Interviewer: One tyrosine stands out at this site, on a helix of the target, a Uma2 family endonuclease from Eubacteriales. I'd like to know what a nanobody needs in order to hold it and its surroundings. These are the starting sequences.
Target: MICLPFPSIEHQRVLLNIAAEFRNYFRGKPCEVFISPLDLWLINKEKTLNFKVQRGLMLICDKAGLRESAYYGVPILIIEIISPSNQSHDRIRKYNTYMEFGVKEYWIVNPKLKTIEVYV
Starting nanobody: DVQLVESGGGLVQPGGSLRLSCAASGDLSSVIFMGWYRQAPGKQRELVATILSSGGTYYADSVKGRFTISRDNAKNTVYLQMNSLRPEDTAVYYCNAEALRVGELATSYWGQGTLVTVSS

Computed backbone of the complex, before any changes:
């Protein structure tokens, strides 16, 4: 039996703090931050892949791909916030895929360790 | 760092046209978008147009249909074609670049500005 825990208070605080800093910085600018959950359809000339971003956020500058409940395009930045019970086990595959499609940065944030791993 | 040098400002009659240029140099690999802002005397600086690294464009409502932003990647130069100019377009126009720094928020770079005067 696999039981996923609720997001912790610390997860929520980290998410809100990052989102607020990005929201304030990009006020009046073309980029916008979106918090999870958000359905992401990465698109390049050859293929389209679906990712459900459930524990993090995305910075989106090319807003033409925004739809009612999904984004079709390539975010500038994807941030995943991890927990002890929900580690990012596929981080190399995600990194390779995100970079293939043109995502500029992928961050893995660990709230308990207060660390940010930055993949470029 | 990124250096931006504007040119092309001047005096023009209402209904006339001008083309602004912004030559960019330095570490351009981190730039996520470039654009033009303007500041009229006594007013706050406002966004005019933006061009994303992906090629997407955004315009302020006040200039849509009259202004066109474009980029020449070989010359690292962004242009603003301004048509059907009106006295209210009179302002100092600033080139802007936003760069995503590894593991940090974005950083703004600005040119020195070029004056556009539309005489009635």
């Amino acid at each position: 039996m696999i039981c996923l825990p609720f997001p912790s208070i610390e997860h929520q605080r980290v998410l809100l703090n990052i989102a607020a800093e990005f929201r304030n910085y990009f006020r009046g600018k073309p980029c916008e931050v979106f918090i999870s959950p958000l359905d992401l359809w990465l698109i390049n000339k050859e293929k389209t892949l679906n990712f459900k971003v459930q524990r993090g956020l995305m910075l989106i500058c090319d807003k033409a791909g925004l739809r009612e409940s999904a984004y079709y395009g390539v975010p500038i930045l994807i941030i995943e916030i991890i927990s002890p019970s929900n580690q990012s086990h596929d981080r190399i595959r995600k990194y390779n895929t995100y970079m293939e499609f043109g995502v500029k940065e992928y961050w893995i944030v660990n709230p308990k360790l207060k660390t940010i791993e930055v993949y470029v | 760092d990124v250096q931006l040098v504007e040119s092309g400002g001047g005096l023009v009659q209402p209904g006339g046209s001008l083309r602004l240029s912004c030559a960019a140099s330095g570490d351009l690999s981190s730039v996520i978008f470039m654009g033009w802002y303007r500041q009229a005397p006594g007013k706050q600086r406002e966004l005019v147009a933006t061009i994303l690294s992906s090629g997407g464009t955004y315009y302020a409502d006040s200039v849509k249909g009259r202004f066109t932003i474009s980029r020449d990647n070989a010359k690292n130069t962004v242009y603003l074609q301004m048509n059907s100019l009106r006295p209210e377009d009179t302002a100092v126009y600033y080139c802007n670049a936003e760069a995503l720094r590894v593991g940090e928020l974005a950083t703004s770079y600005w040119g020195q500005g070029t004056l556009v005067t539309v005489s009635s």
Where does that tyrosine sit, and what meets it?

Designer: It is the target's Tyr25. Three residues of the nanobody's third loop, CDR3, reach it: Glu98 through a side-chain hydrogen bond, Ala106 through its backbone, and Ser108 through both. Glu98 also pairs its charge with the target's Lys29. Nearby, CDR3's Leu105 rests on Glu21 and Phe22, while Leu100 and Val102 lie over target strands. CDR1 and CDR2 cover the loop around the target's Pro30 and Cys31. Residues are counted straight along each chain, not by an antibody scheme. Structures and effects alike are computed, by comparing how a structure prediction model rates each interface; nothing is measured, and real binding remains unknown.

Interviewer: The first step joins two CDR3 mutations, p.Leu100Phe/p.Gly103Asn. Relative to the baseline, is the pair predicted to raise or lower binding?

Designer: Lower it, most likely. In the baseline, Leu100 packs against the target's Glu105, and Gly103 gives that same residue a backbone hydrogen bond. The model finds no reliable placement for Phe100 or Asn103. Both new side chains are larger, so crowding is a plausible cause, but the two can't be separated. The baseline stays as it was.

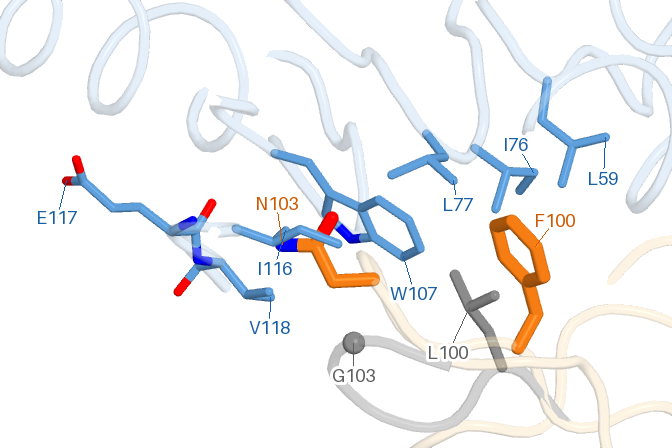
p.Leu100Phe/p.Gly103Asn laid onto the baseline's pose, with old side chains gray, new ones orange, and target residues including Leu77, Trp107 and Val118 blue. Each close-up shows one of several predicted models, with close polar atoms joined by dashes; the text counts only contacts that most of the models share.

Interviewer: Next comes p.Ser54Tyr in CDR2 with p.Val102Lys in CDR3. How should that variant rank against the baseline?

Designer: Below it, by prediction. Ser54 only grazes the target's Asp62, whereas Val102 packs on two valines from the target, Val118 and Val120. Neither replacement settles into a dependable position. Lysine's charge probably suits that greasy patch poorly, though Tyr54 may share the blame. Neither mutation is kept.

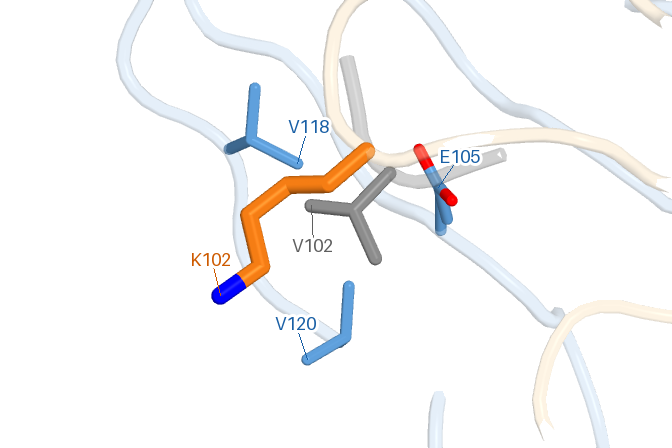
p.Val102Lys beside the target's Glu105, Val118 and Val120.

Interviewer: Now p.Tyr58Phe/p.Arg101Ser, one mutation in CDR2 and one in CDR3. Is the variant predicted to lose or gain affinity?

Designer: It is predicted to lose affinity. Tyr58 packs on the target's Pro30, and Arg101 makes only slight contact with Glu105. After the change, neither residue has a trustworthy pose. Phe58 lacks tyrosine's hydroxyl and Ser101 lacks arginine's charge; the contacts don't say which absence matters. The baseline is unchanged.

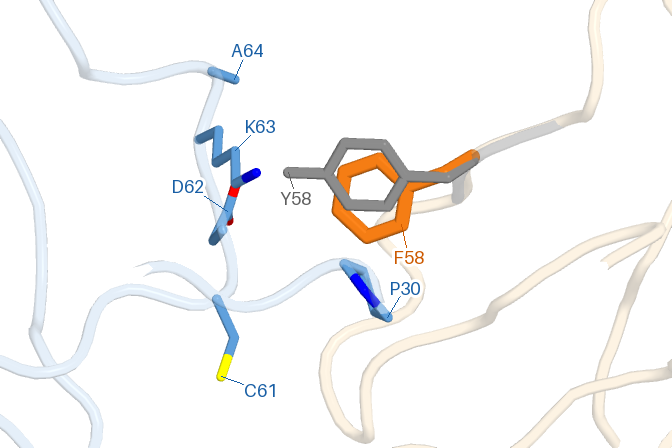
p.Tyr58Phe laid onto the baseline's pose, near the target's Pro30, Cys61 and Asp62.

Interviewer: Here is a single mutation in CDR1, p.Phe33Tyr. Is it expected to raise or lower binding?

Designer: Raise it, most likely, and by a large margin. Phe33 packs on the target's Lys29, Pro30 and Cys31. Tyr33 keeps the proline and cysteine but gives up the lysine. Elsewhere, the binder's Leu47 now reaches Pro30, while Ser29 loses its backbone hydrogen bond to Lys104. Tyrosine keeps the aromatic ring and adds a polar hydroxyl, which may suit this loop, but the listed contacts alone don't account for so large a gain. Tyr33 joins the baseline.

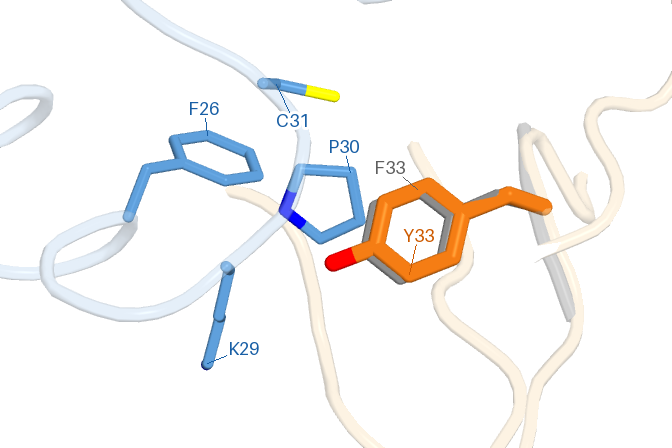
p.Phe33Tyr at the target's Lys29, Pro30 and Cys31.

Interviewer: With Tyr33 in place, how would p.Val31Phe/p.Ser108Asn rank against the baseline?

Designer: About level with it, in the model's estimate. Val31 has no steady target contact, and Phe31 merely skims Lys104. Ser108 bonds to Tyr25 through its backbone and to Tyr25 and Lys29 through its side chain; Asn108 keeps only the backbone bond. Glu98 picks up Phe26 and Leu47 lets go of Pro30, so small gains and losses may cancel. The pair isn't carried forward.

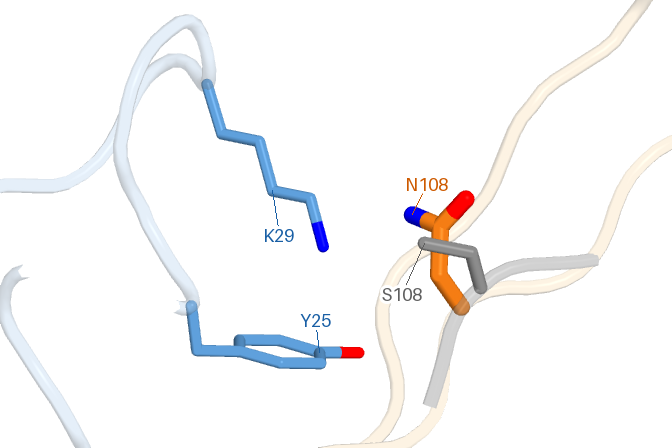
p.Ser108Asn beside the target's Tyr25 and Lys29.

Interviewer: Back to CDR1, for p.Tyr33His. Does the model predict affinity lost or gained?

Designer: Lost, and heavily, according to the prediction. Tyr33 packs on the target's Pro30 and Cys31, but His33 can't be placed with confidence. Histidine is aromatic too, yet smaller and more polar, so it probably fills this spot less well. As the only mutation in this step, it carries the whole predicted effect. Tyr33 remains.

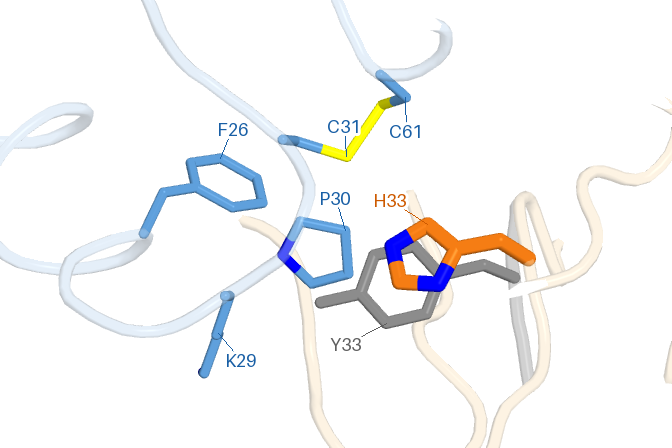
p.Tyr33His near the target's Phe26, Pro30 and Cys31.

Interviewer: What about p.Ile32Glu/p.Val102His? Is binding expected to rise or fall?

Designer: Fall, most likely, and a long way. Glu32 still packs on the target's Ile76 and even gains a salt bridge with Lys104. His102 keeps Val120 but loses Val118, and the neighboring Gly103 drops its backbone bond to Glu105. Tyr58 gains a hydrogen bond to the backbone of Cys61, while Leu47 leaves Pro30. One inference is that putting polar groups at two greasy positions costs more than the new charge pair returns. The baseline holds.

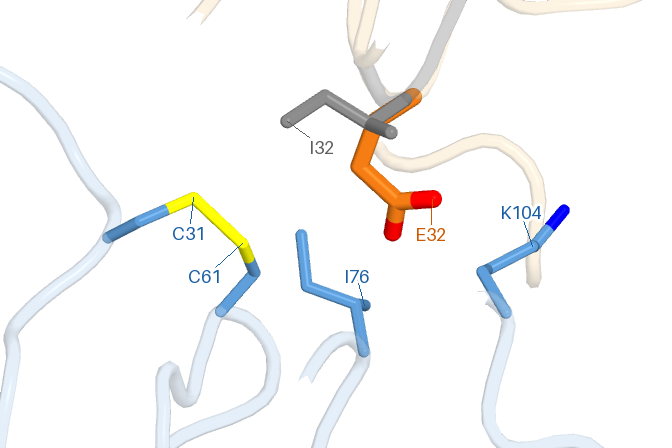
p.Ile32Glu near the target's Ile76 and Lys104.

Interviewer: Then p.Leu52Val in CDR2 with p.Ser108Glu in CDR3. Above or below the baseline?

Designer: Neither; the two are predicted to be about level. Leu52 packs on the target's Cys61 and Asp62, and the shorter Val52 keeps only the cysteine. Glu108 trades serine's hydrogen bonds to Tyr25 and Lys29 for a salt bridge with Lys29. Around them, Ser29, Ser30 and Ile32 gain contacts as Val102 and Gly103 lose some. An even exchange seems likely, and the baseline stays.

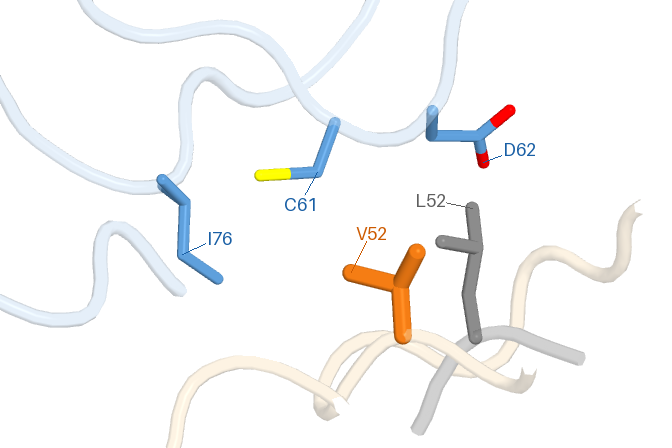
p.Leu52Val by the target's Cys61, Asp62 and Ile76.

Interviewer: The next step is p.Leu105Phe/p.Thr107Ile, both in CDR3. Is it predicted to gain or lose affinity?

Designer: It gains affinity, by prediction, and clearly. Leu105 packs on the target's Phe22 and Tyr25; Phe105 gives up the tyrosine but covers Ile18, Glu21, Phe22 and Trp107. Ile107 forms a backbone hydrogen bond to Tyr25, where Thr107 only brushed it. Ser30 also gains a hydrogen bond to Glu105, though Gly103 loses its own. The larger aromatic ring probably helps by covering more greasy surface, but the credit belongs to the pair. Both mutations enter the baseline.

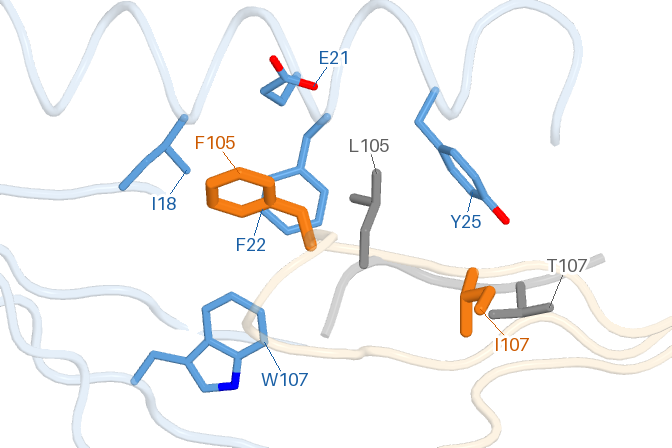
p.Leu105Phe/p.Thr107Ile among the target's Ile18, Phe22, Tyr25 and Trp107.

Interviewer: From that new baseline, is p.Tyr33Leu/p.Leu100His expected to raise or lower binding?

Designer: Lower it, most likely, and greatly. Tyr33 holds the target's Pro30 and Cys31, and Leu100 packs on Leu77 and Glu105. The model commits to no position for either newcomer. Leu33 is greasy but not aromatic, and His100 is polar where a greasy side chain had been; either could be responsible. Both are dropped.

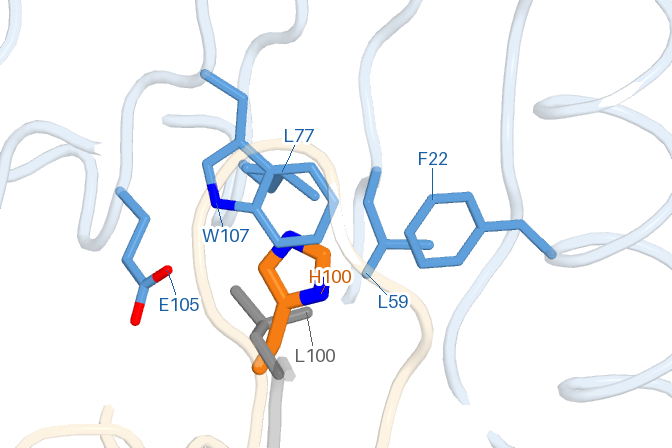
p.Leu100His laid onto the baseline's pose, near the target's Leu77, Glu105 and Trp107.

Interviewer: How does p.Tyr33Phe/p.Leu52Ile rank?

Designer: Below the baseline, the model suggests. Phe33 keeps Pro30 and Cys31 and even adds the target's Phe26. Ile52 keeps Cys61 but loses Asp62, and Phe105 lets go of Trp107. Since Phe33 makes more contacts, not fewer, the missing hydroxyl is a reasonable suspect, though Ile52 may contribute. Tyr33 and Leu52 stay.

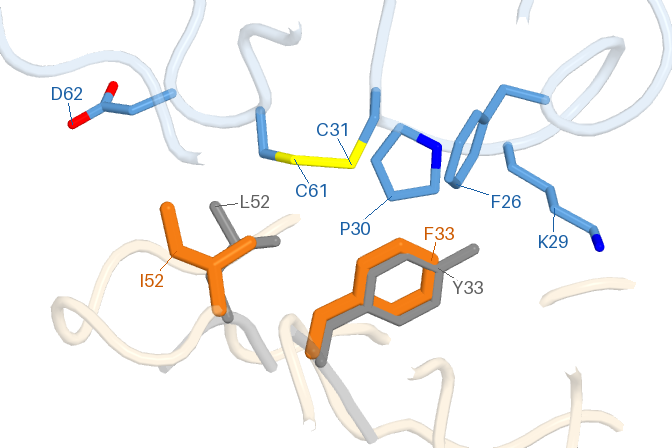
p.Tyr33Phe/p.Leu52Ile around the target's Pro30, Cys31, Cys61 and Asp62.

Interviewer: Now p.Ser30Glu in CDR1 with p.Glu98Trp in CDR3. Is a gain or a loss of affinity predicted?

Designer: A loss, and a large one in the model's estimate. Ser30 hydrogen-bonds to the target's Glu105, and Glu98 bonds to Tyr25 while pairing with Lys29. Neither replacement has a believable pose. Trp98 can't offer the negative charge that Lys29 had as a partner, a likely part of the trouble, but Glu30 changes at the same time. The baseline is untouched.

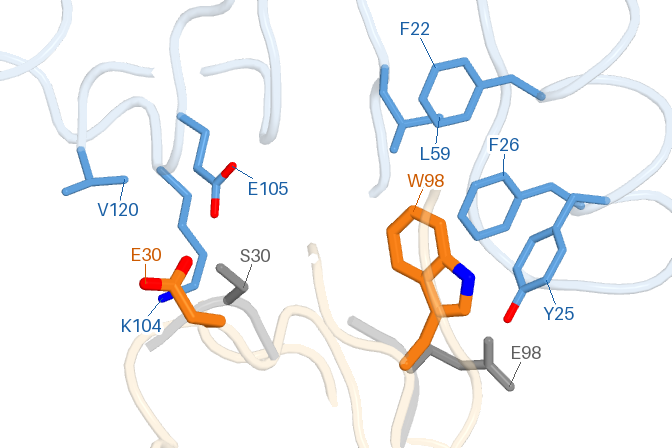
p.Ser30Glu/p.Glu98Trp laid onto the baseline's pose, near the target's Tyr25, Lys104 and Glu105.

Interviewer: Another single mutation, p.Tyr33Glu. Is it predicted to raise or lower binding?

Designer: Lower it, most likely, and by a lot. The packing on the target's Pro30 and Cys31 has no reliable replacement once Glu33 is there. A charged side chain without a ring is probably a poor match for that proline. The predicted effect belongs to this mutation alone, and Tyr33 is retained.

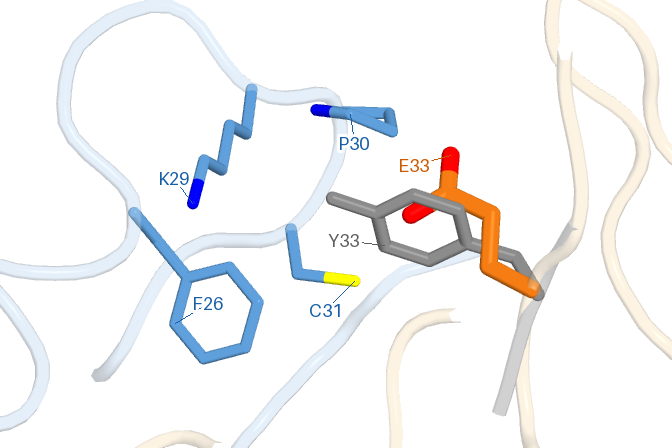
p.Tyr33Glu laid onto the baseline's pose, by the target's Lys29, Pro30 and Cys31.

Interviewer: And p.Ser30Met/p.Ala106Val, against the baseline?

Designer: Far below it, by prediction. Met30 packs on the target's Glu105 but loses serine's hydrogen bond. Val106 keeps alanine's contacts with Tyr25 and Phe26. Elsewhere, Glu98 loses its salt bridge with Lys29, and Val102 leaves Trp107 and Ile116. Valine's extra bulk may disturb the packing, but the step doesn't isolate it. Neither mutation is adopted.

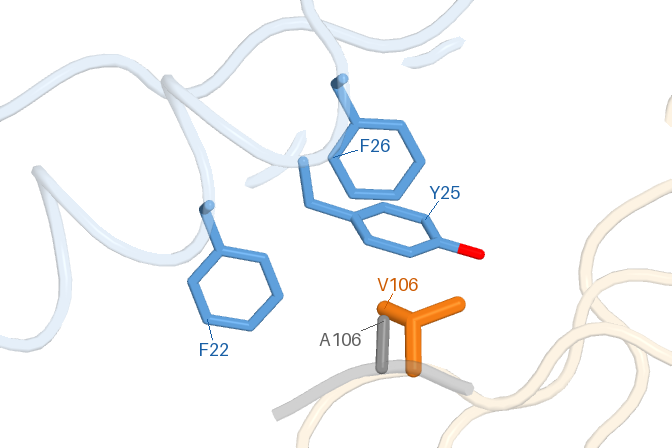
p.Ala106Val beside the target's Phe22, Tyr25 and Phe26.

Interviewer: Next, p.Leu100Gln/p.Phe105Ile. Is the variant expected to gain or lose affinity?

Designer: It is expected to lose a great deal. Gln100 keeps the target's Glu105 but not Leu77. Ile105 touches Glu21, Phe22, Tyr25 and Phe26, yet gives up Ile18 and Trp107. Ser30 also loses its bond to Glu105, though Gly103 regains one there. Losing the aromatic ring at 105 may matter, but Gln100 clouds the reading. The baseline keeps Leu100 and Phe105.

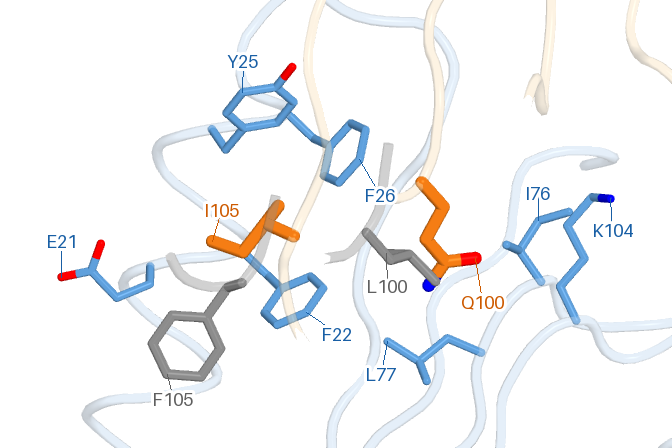
p.Leu100Gln/p.Phe105Ile among the target's Phe22, Tyr25, Phe26 and Leu77.

Interviewer: On its own, is p.Glu98Ile expected to raise or lower binding?

Designer: Lower it, most likely, and severely. Glu98 has a hydrogen bond and packing with the target's Tyr25, plus the salt bridge with Lys29. Ile98 gets no dependable placement, and isoleucine can make neither polar interaction through its side chain. That is a sensible explanation, with no second mutation to confuse it. Glu98 stays.

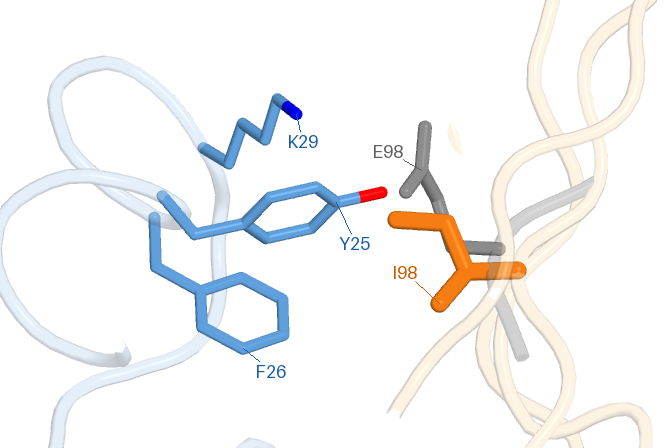
p.Glu98Ile laid onto the baseline's pose, near the target's Tyr25, Phe26 and Lys29.

Interviewer: p.Leu52Ala trims a CDR2 side chain. How does it rank?

Designer: Roughly level with the baseline, as modelled. Leu52 packs on the target's Cys61 and Asp62, while Ala52 just touches the cysteine. So much contact vanishes for so little predicted change that Leu52 probably contributes little. Leucine is kept all the same.

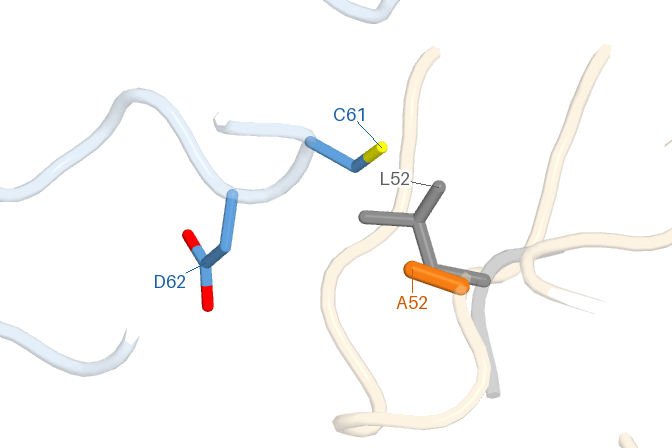
p.Leu52Ala by the target's Cys61 and Asp62.

Interviewer: Then p.Phe105Met/p.Ala106Arg, neighbors in CDR3. Is the predicted change a gain or a loss?

Designer: A large loss, by prediction. Phe105 covers the target's Ile18, Glu21, Phe22 and Trp107; Ala106 sits against Tyr25 and Phe26. Neither Met105 nor Arg106 is placed convincingly. Arginine is long and charged where a tiny side chain had fitted, a probable problem, though Met105 could also be at fault. The baseline stands.

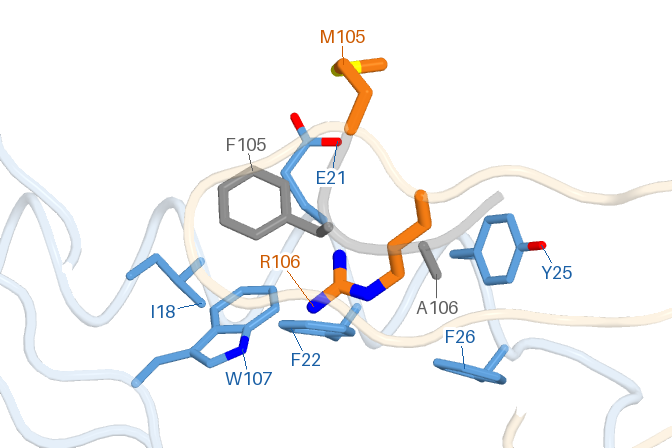
p.Phe105Met/p.Ala106Arg laid onto the baseline's pose, near the target's Phe22, Tyr25, Phe26 and Trp107.

Interviewer: And p.Ser30Arg/p.Gly103Ala? Is that pair predicted to raise or lower binding?

Designer: Raise it, most likely, by a clear margin. Ser30 has a hydrogen bond to the target's Glu105; Arg30 packs on that residue and forms a salt bridge with it. Position 103 has no steady contact before or after, and Ile32 gains Lys104. The opposite charges offer a natural explanation, though Ala103 wasn't tested apart. Both mutations join the baseline.

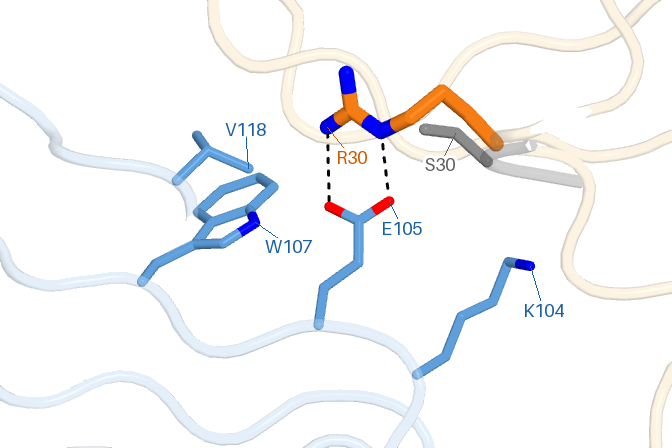
p.Ser30Arg near the target's Lys104, Glu105 and Trp107.

Interviewer: Which design finishes as the overall best?

Designer: This last one, predicted to bind far better than the start, with moderate confidence in its interface. It carries p.Ser30Arg/p.Phe33Tyr/p.Gly103Ala/p.Leu105Phe/p.Thr107Ile.
Final nanobody: DVQLVESGGGLVQPGGSLRLSCAASGDLSRVIYMGWYRQAPGKQRELVATILSSGGTYYADSVKGRFTISRDNAKNTVYLQMNSLRPEDTAVYYCNAEALRVAEFAISYWGQGTLVTVSS

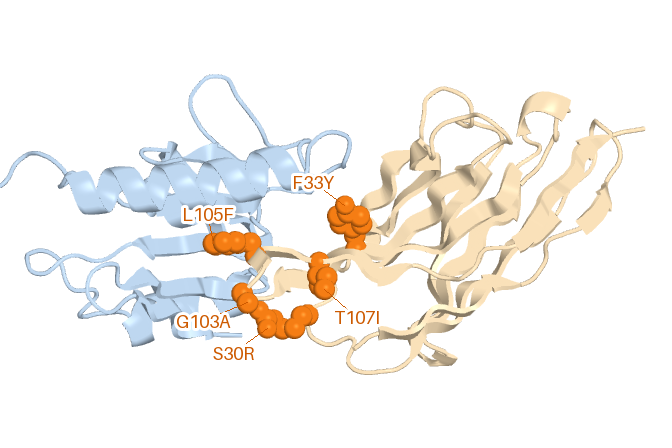
The whole final complex, with the target pale blue, the nanobody pale orange, and the side chains that differ from the start shown as orange spheres.

Interviewer: So what does this target want from a binder?

Designer: The predictions favor tyrosine at binder position 33, against the target's Pro30 and Cys31. Histidine and glutamate each fare far worse there alone; phenylalanine and leucine also do worse, though the latter's test included another mutation. Glutamate at 98 looks equally important, since it serves both Tyr25 and Lys29.

At 105, a large aromatic side chain is favored over the target's Ile18, Phe22 and Trp107, although every test there was paired. With similar caution, keep 106 small beside Tyr25 and Phe26, and keep 32, 100 and 102 greasy. A positive charge at 30 appears to suit the target's Glu105.

Positions 52 and 108 seem forgiving, so they are poor places to look for large gains. What to avoid is polar or charged groups on the greasy patches, and counting contacts as if each were worth the same: Glu32 gained a salt bridge in a variant predicted to be far worse, while Ala52 lost most of its contact at almost no predicted cost.